The target is a type II toxin-antitoxin system RelE/ParE family toxin from bacteria.

Target sequence: MMRVLWSRRAQRDVRRILEFLRDRNPLAAVAVAESLVAAGNALARMPMRYPERGDGYREMVVSRYHYIVRYELLADPDDKKRLAVGILSVWHPAQDRL

Starting nanobody, numbered sequentially along its chain: QVQLVESGGGLVQAGGSLRLSCAASRRLESLEAMAWFRQAPGKEREFVAKINIDDGSTTYGDSVKGRFTISRDNAEYLVYLQMDSLKPEDTAVYYCAAEDAYSTTDPGDVFDYWGQGTQVTVSS

Predicted complex (target, then binder):
């Protein structure tokens, strides 16, 4: 299983999604945020199963909520002989993508 | 693990312009920020400009505000420093620096990667 690293951008994205949804449905907001984190961490297994988009990053659709997780494969910072998954961003196609 | 290579340095007359480039060996989205620093002989390294990769926001040192512009090209993995209205006091070695996006330390002005530098000389 590969190590999964969350960029600061991706962590900010999940927090923004939680805040956005909290005003509409607080219980759903927590459930969505937890599901996004779990989905991203699940990329530790078989991360190459999702399509490449432009030179080396990949996109996973979280189908229940239709969020997109952008990620890359990179050398593990603690062991250059191994790959790690780097989560770059999390966004929703129907929401403003900044 | 990220290589940064500066180019575009050289000799220029006072009042002239020069554009520096910094090529990264990894996509810019894997970085939190990129910056330019400079060091003149006998002086401490001085902050010049910074760009945050997430939102493109920029910060400048007081001595270069209004004269220098930092920008980027995500597709080519490049960051630029456009230097206008150059003065002899701008003479220095210019360094590109970058902060890793996956760092577990608190954010700040800690830069994980540094280039070897490019010389800029401004003659009077």
């Amino acid at each position: 299983m590969m190590r999964v690293l969350w960029s600061r951008r991706a962590q900010r994205d999940v927090r923004r999604i939680l805040e956005f949804l909290r005003d509409r449905n607080p219980l759903a907001a927590v459930a969505v945020a937890e599901s996004l984190v779990a989905a991203g961490n699940a990329l530790a297994r078989m991360p190459m199963r999702y399509p490449e988009r432009g030179d080396g990053y990949r996109e996973m659709v979280v189908s229940r909520y239709h969020y997109i997780v952008r990620y890359e494969l990179l050398a593990d910072p603690d062991d250059k002989k191994r790959l790690a998954v780097g989560i770059l961003s999390v966004w929703h196609p129907a929401q403003d993508r900044l | 693990q990220v290589q940064l290579v500066e180019s575009g340095g050289g000799l220029v007359q006072a009042g002239g312009s020069l554009r520096l480039s910094c090529a990264a060996s990894r996509r810019l989205e894997s970085l939190e920020a990129m910056a330019w620093f400079r060091q003149a002989p006998g002086k401490e390294r001085e902050f010049v400009a910074k760009i945050n990769i997430d939102d493109g926001s920029t910060t400048y040192g007081d001595s270069v505000k209004g004269r220098f512009t930092i920008s980027r090209d995500n597709a080519e993995y490049l960051v630029y420093l456009q230097m206008d209205s150059l003065k002899p006091e701008d003479t220095a070695v210019y360094y590109c620096a970058a902060e890793d996006a996956y760092s577990t330390t608190d954010p700040g002005d800690v830069f994980d990667y540094w280039g070897q530098g490019t010389q800029v000389t401004v003659s009077s």

All the structures and binding effects here are computed and still await experimental confirmation.

## Design 1

We change the binder's Arg27 to Gln and Ala101 to Trp. Arg27, in CDR1, touches the target's Asp55 and Tyr57 and forms a salt bridge with its Glu72. Ala101, in CDR3, hydrogen-bonds to target Arg8, backbone to backbone.

What this does to predicted binding is reduce it sharply. No reliable bound arrangement emerges, so we cannot assign a cause. The starting nanobody remains the parent sequence, the one we build on.

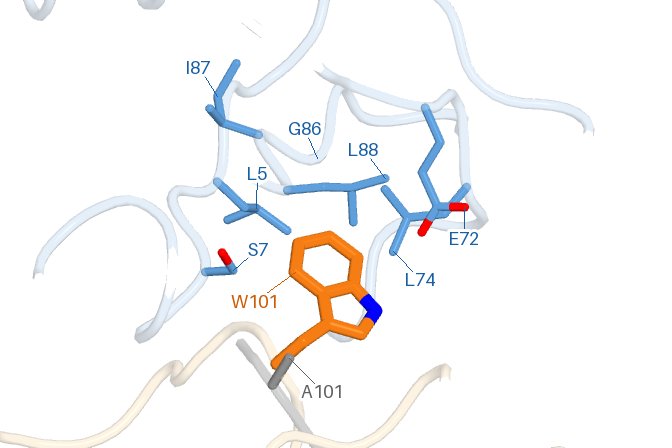
Ala101 to Trp near target Leu5, Ser7 and Leu74, with the old side chain gray, the new one orange and target residues blue. In every panel, a dashed line is a polar contact in that particular model; only those that persist from model to model count as bonds in the text.

## Design 2

In CDR1, we change Arg27 to Lys, Ser30 to Thr and Glu32 to Thr. Arg27 and Ser30 both engage target Glu72, while Glu32 pairs with target Arg12.

What follows is a severe predicted impairment, with no dependable placement on the target. Threonine cannot replace Glu32's charge, which may be part of the trouble.

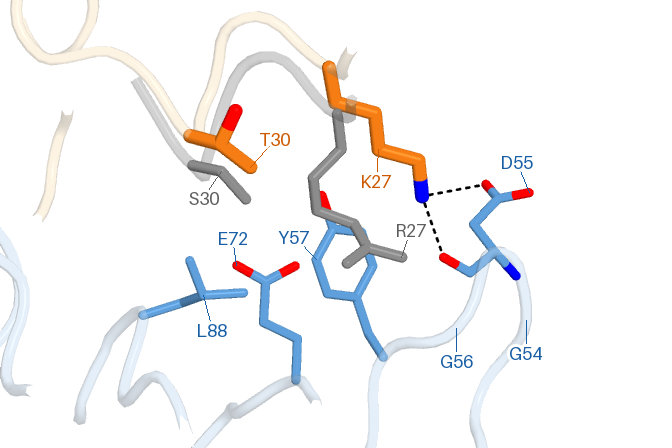
Arg27 to Lys and Ser30 to Thr, near target Asp55, Tyr57 and Glu72.

## Design 3

Next come Tyr102 to Lys and Ser103 to Thr, in CDR3. Tyr102 rests against the target's Leu5, Trp6, Ser7, Leu74 and Gly86 and hydrogen-bonds to its Glu72. Ser103 only grazes target Arg8.

When we examine computed binding, the result is a large loss against the parent sequence. The complex is uncertain, but a charged, flexible lysine probably suits this largely nonpolar patch poorly.

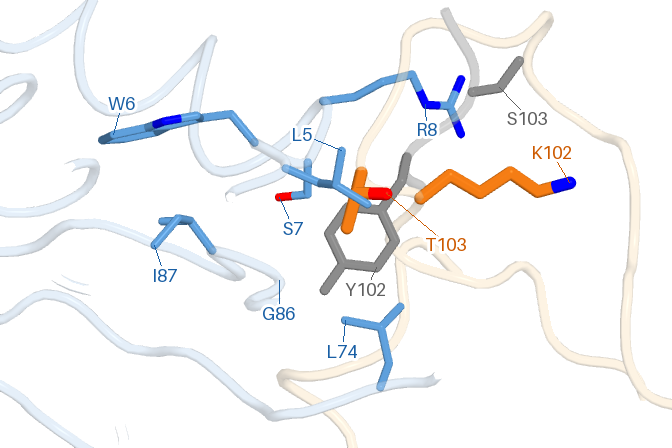
Tyr102 to Lys and Ser103 to Thr, near target Leu5, Trp6, Arg8 and Leu74.

## Design 4

Still in CDR3, we change Ser103 to Leu and Asp106 to Pro. Ser103 brushes target Arg8, and Asp106 hydrogen-bonds to it through the backbone.

With these introduced, predicted affinity rises. Leu103 only skims target Arg8 and Pro77, and Pro106 makes no lasting contact. But the binder's Glu99 now packs against Arg8, the Asp100 backbone bonds to it, and Thr105 switches from a backbone bond to a side-chain one. Perhaps the loop settles better around that arginine. Both changes carry forward.

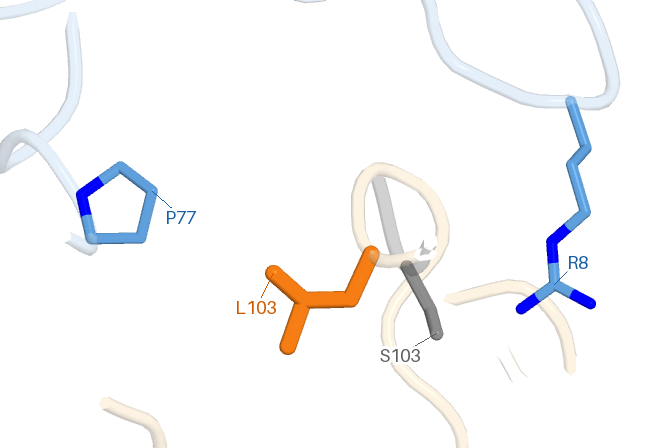
Ser103 to Leu, near target Arg8 and Pro77.

## Design 5

Now take Asp54 to Asn, Leu103 to Phe and Thr105 to Asn. Asp54, in CDR2, forms salt bridges with target Arg9 and Arg12. Leu103 lightly touches target Arg8, and Thr105 bonds to it.

What this does to modelled binding is weaken it. Phe103 gains packing against target Pro77 and a backbone bond to Arg8, but Asn105 hardly reaches that arginine. Asn54 hydrogen-bonds to Arg9 without the salt bridges, so lost charge is a plausible cost.

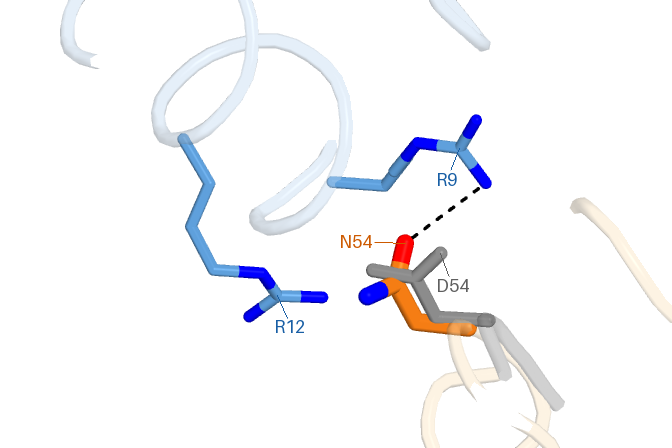
Asp54 to Asn, near target Arg9 and Arg12.

## Design 6

We change Leu28 to Arg and Ala101 to Asp. Leu28, in CDR1, has no persistent partner, while Ala101 makes that backbone bond with target Arg8.

What follows is a steep drop in predicted binding. With no trustworthy complex, contacts cannot explain it, though a charge may be hard to accommodate where the backbones meet.

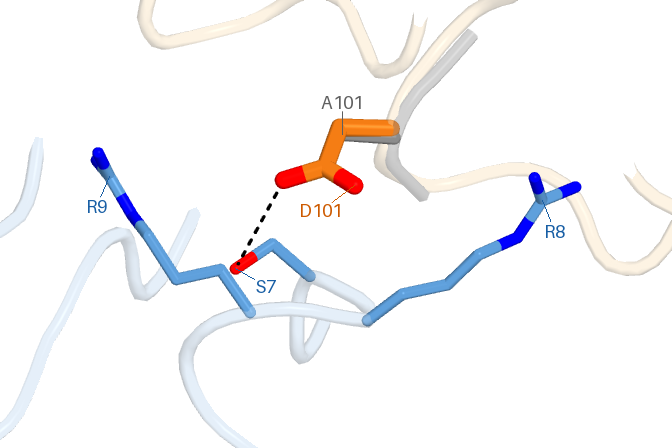
Ala101 to Asp, near target Ser7, Arg8 and Arg9.

## Design 7

Here we have Glu29 to Leu and Ser30 to Tyr, in CDR1. Both old residues just reach target Leu88, and Ser30 also brushes target Glu72.

We look at predicted binding and find a loss. Leu29 lies against the target's Tyr57, and Tyr30 contacts its Glu72, Leu88 and Asp55 backbone. However, binder Arg27 loses its bonds to Asp55 and Glu72, with binder Arg26 taking over the salt bridge. The larger ring may displace contacts as it adds them.

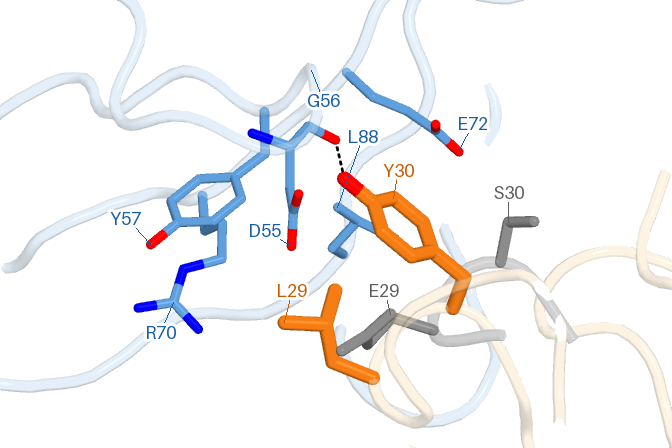
Ser30 to Tyr and Glu29 to Leu, near target Asp55, Tyr57, Glu72 and Leu88.

## Design 8

Consider Ser30 to Asn and Leu103 to Val. Both old residues make only glancing contacts, Ser30 with target Glu72 and Leu88, and Leu103 with target Arg8 and Pro77.

With these in place, expected affinity falls sharply. Yet Asn30 hydrogen-bonds to target Tyr57 and Glu72, and Val103 packs against Arg8. The binder's Asp100 and Thr105 lose their bonds to Arg8, which may matter, but the contacts hardly explain so large a fall.

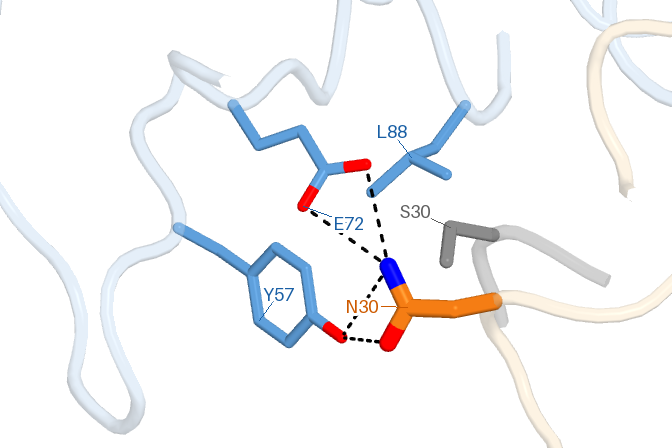
Ser30 to Asn, near target Tyr57, Glu72 and Leu88.

## Design 9

We change Ser30 to Lys and Tyr102 to Trp. Ser30 sits beside target Glu72, while Tyr102 bonds to it and covers the patch around target Leu5 and Leu74.

What this does to computed binding is cut it drastically, leaving no convincing bound structure. Tryptophan may be too bulky here, and it lacks tyrosine's hydroxyl, although the lysine could also be responsible.

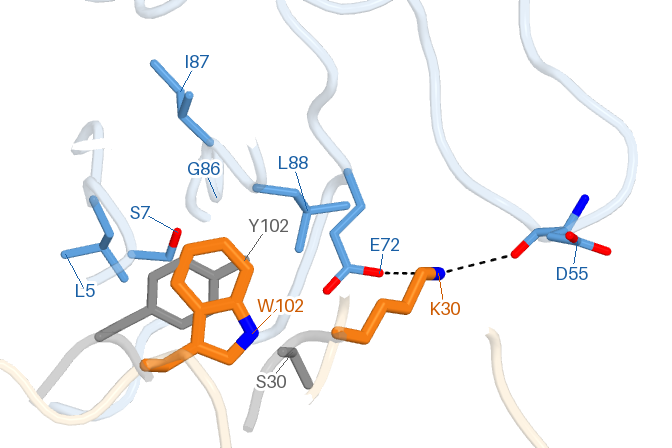
Tyr102 to Trp and Ser30 to Lys, near target Leu5, Glu72 and Leu88.

## Design 10

Now come Arg27 to Ile, Leu31 to Phe and Asp54 to Glu. Arg27 bonds to the target's Asp55 and Glu72 while lying against its Tyr57 and Leu88. Leu31 has no stable contact, and Asp54 pairs with target Arg9 and Arg12.

What follows is enhanced predicted binding. Ile27 packs against target Gly56, Tyr57 and Leu88, suggesting that a nonpolar side chain suffices here. Glu54 keeps the salt bridges and, probably through its extra length, adds target Arg16, despite approaching the target's like-charged Asp13. Phe31 stays out of contact. Elsewhere, binder Glu29 pairs with target Arg70, and framework Tyr77 bonds to the Asp55 backbone. All three changes enter the parent sequence.

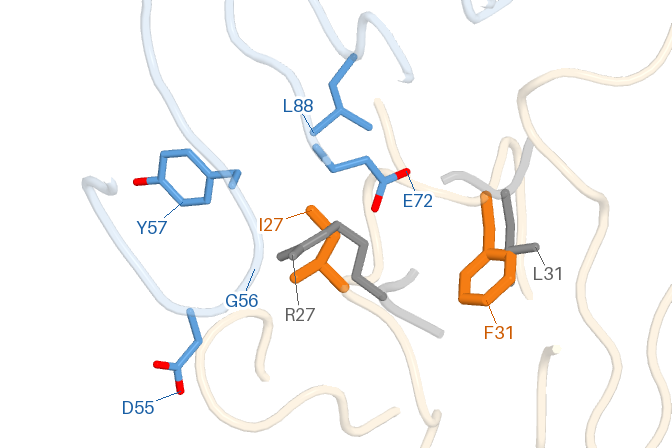
Arg27 to Ile and Leu31 to Phe, near target Gly56, Tyr57 and Leu88.

## Design 11

We restore three starting residues: Ile27 to Arg, Glu54 to Asp and Leu103 to Ser. Ile27 covers target Tyr57 and Leu88, Glu54 reaches target Arg16, and Leu103 grazes target Arg8.

Examining modelled binding, we find a large loss. Arg27 forms salt bridges with target Asp55 and Glu72 but leaves Leu88, Asp54 misses Arg16, and binder Asp100 loses its bond to Arg8. The new contacts apparently do not repay those losses.

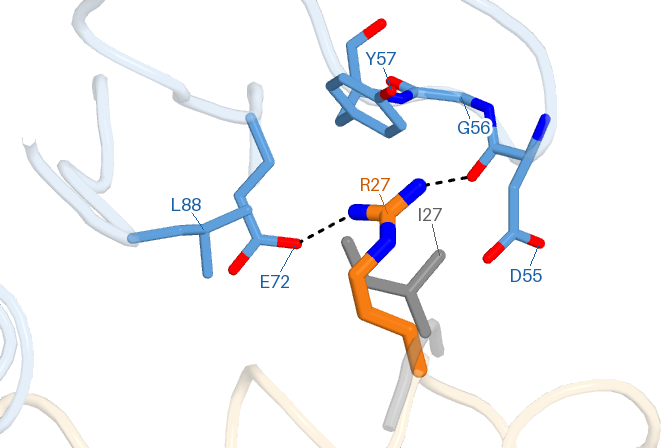
Ile27 to Arg, near target Asp55, Tyr57, Glu72 and Leu88.

## Design 12

Next are Glu32 to Asn and Glu54 to Val. Both glutamates face the target's helix, Glu32 pairing with its Arg12, and Glu54 with its Arg9, Arg12 and Arg16.

With these introduced, predicted affinity falls steeply. Asn32 and Val54 still lean on target Arg8 and Arg9 respectively, but the salt bridges are gone. This suggests that the positive helix needs opposite charge as well as packing.

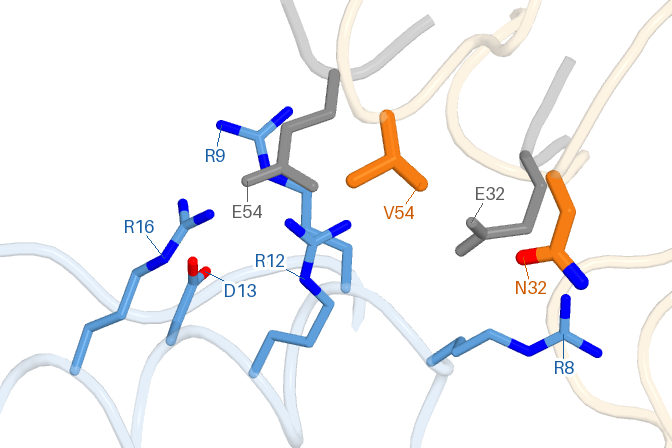
Glu54 to Val and Glu32 to Asn, near target Arg8, Arg9, Arg12 and Arg16.

## Design 13

We combine Glu54 to Asp with Glu99 to Arg. Glu54 spans target Arg9, Arg12 and Arg16, and Glu99, in CDR3, forms a salt bridge with target Arg8.

What this does to expected binding is reduce it. Asp54 falls short of Arg16, and Arg99 puts a positive charge beside Arg8. Both lost attraction and new repulsion could contribute.

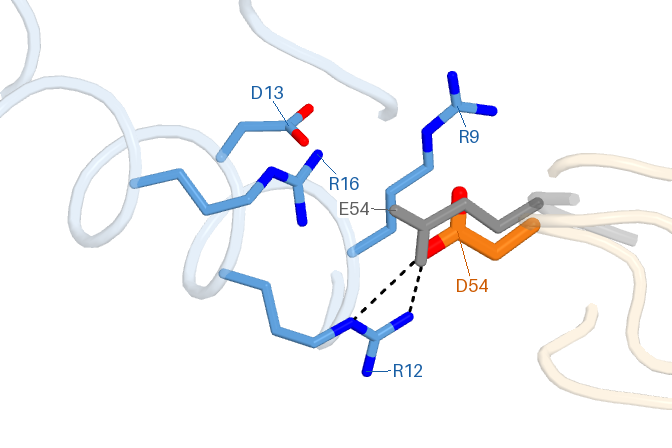
Glu54 to Asp, near target Arg9, Arg12, Asp13 and Arg16.

## Design 14

We change Ala101 to Gly and Leu103 to Asn. Ala101 holds the backbone of target Arg8, a residue that Leu103 scarcely touches.

What follows is an improvement in computed binding. Gly101 preserves the backbone bond, and Asn103 adds a hydrogen bond to Arg8. Binder Glu29 gains contacts with target Leu88 and Ser89, while Ser30 lets go of target Glu72. An amide probably suits arginine better than leucine does, and glycine may ease the loop's fit, but we cannot separate their effects. We keep both.

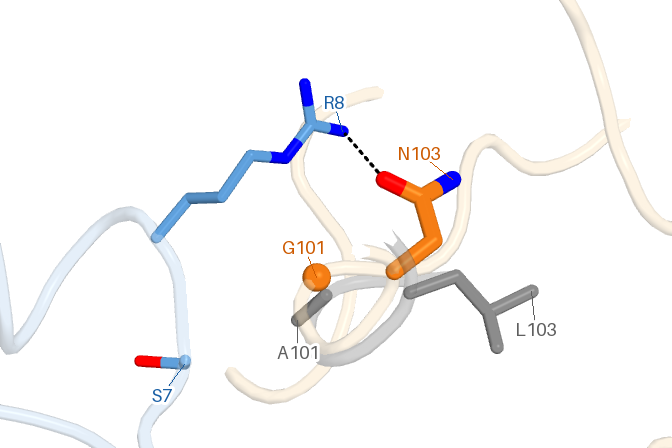
Ala101 to Gly and Leu103 to Asn, near target Ser7 and Arg8.

## Design 15

Now take Glu29 to Asp, Glu54 to Asp and Glu99 to Lys. Glu29 touches target Arg70, Leu88 and Ser89, while the other two pair with the target's helical arginines.

We examine predicted binding, and the result is a loss against the parent sequence. Asp29 keeps only Arg70, Asp54 loses target Arg16, and Lys99 makes no sustained contact. The binder's Asp100 and Asn103 also release target Arg8. Shorter reach and reversed charge are both likely costs.

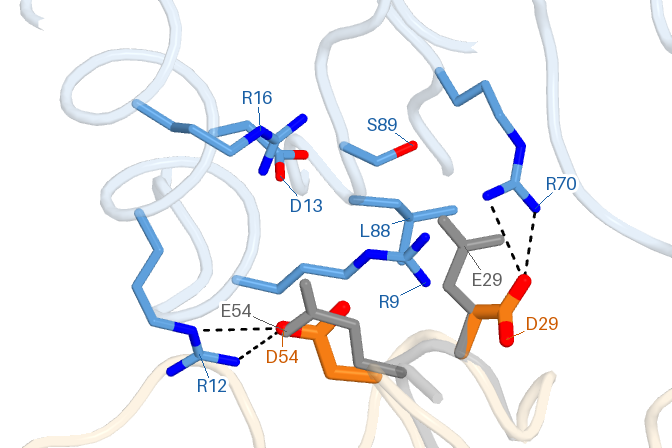
Glu54 to Asp and Glu29 to Asp, near target Arg12, Arg16, Arg70 and Ser89.

## Design 16

We change Glu99 to Gln and Gly101 to Asn. Both old residues hold target Arg8, one by charge and the other through the backbone.

With these in place, modelled affinity falls greatly. Asn101 keeps the backbone bond and adds contacts with target Ser7 and Arg8, but Gln99 disengages, and binder Glu29 loses its partners. The missing charge may be responsible, or the larger residue at 101 may shift the binder.

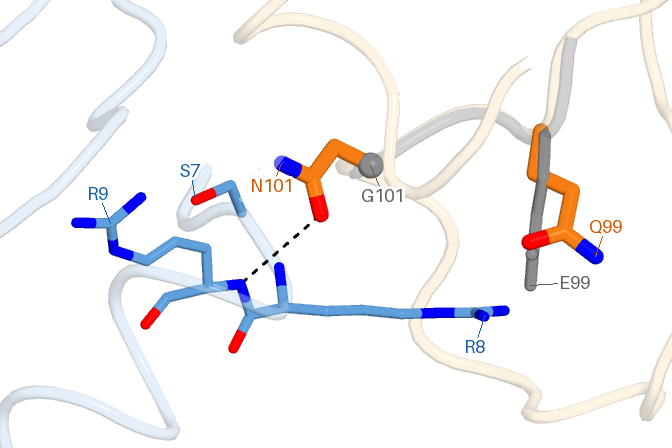
Gly101 to Asn and Glu99 to Gln, near target Ser7, Arg8 and Arg9.

## What the predictions favor

The best overall is design 14, predicted to bind far better than the starting nanobody, with a confidently modelled interface. It carries Arg27 to Ile, Leu31 to Phe, Asp54 to Glu, Ala101 to Gly, Ser103 to Asn and Asp106 to Pro.

Final sequence: QVQLVESGGGLVQAGGSLRLSCAASRILESFEAMAWFRQAPGKEREFVAKINIEDGSTTYGDSVKGRFTISRDNAEYLVYLQMDSLKPEDTAVYYCAAEDGYNTTPPGDVFDYWGQGTQVTVSS

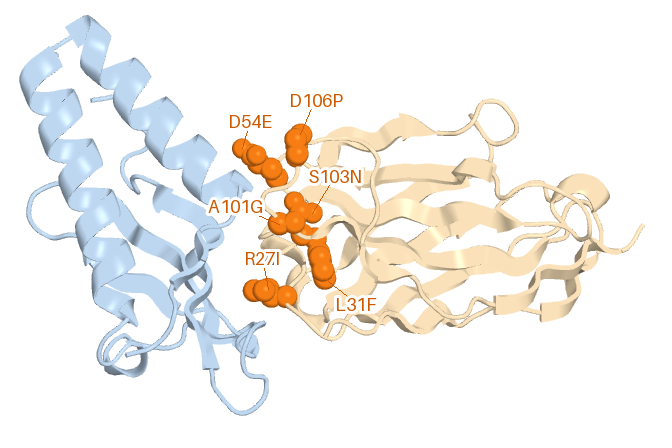
The whole final complex, with the target pale blue, the binder pale orange and side chains that differ from the start as orange spheres.

So what does this target want? The changes always come in groups, so each preference is an inference. The predictions favor glutamates facing the target's arginines: binder position 99 for Arg8, 32 for Arg12, 54 for Arg9, Arg12 and Arg16, and 29 for Arg70. They also favor a CDR3 fitted around target Arg8, with backbone bonds from 100 and a small residue at 101, a hydrogen-bonding amide at 103, and perhaps proline at 106 for shape. For packing, they favor Tyr102 on the patch around target Leu5 and Leu74, and nonpolar Ile27 against target Tyr57 and Leu88.

They disfavor neutralizing, reversing or shortening those glutamates, enlarging binder positions 30 or 101, and replacing Tyr102. And they suggest judging every new contact by what it displaces, especially around target Arg8.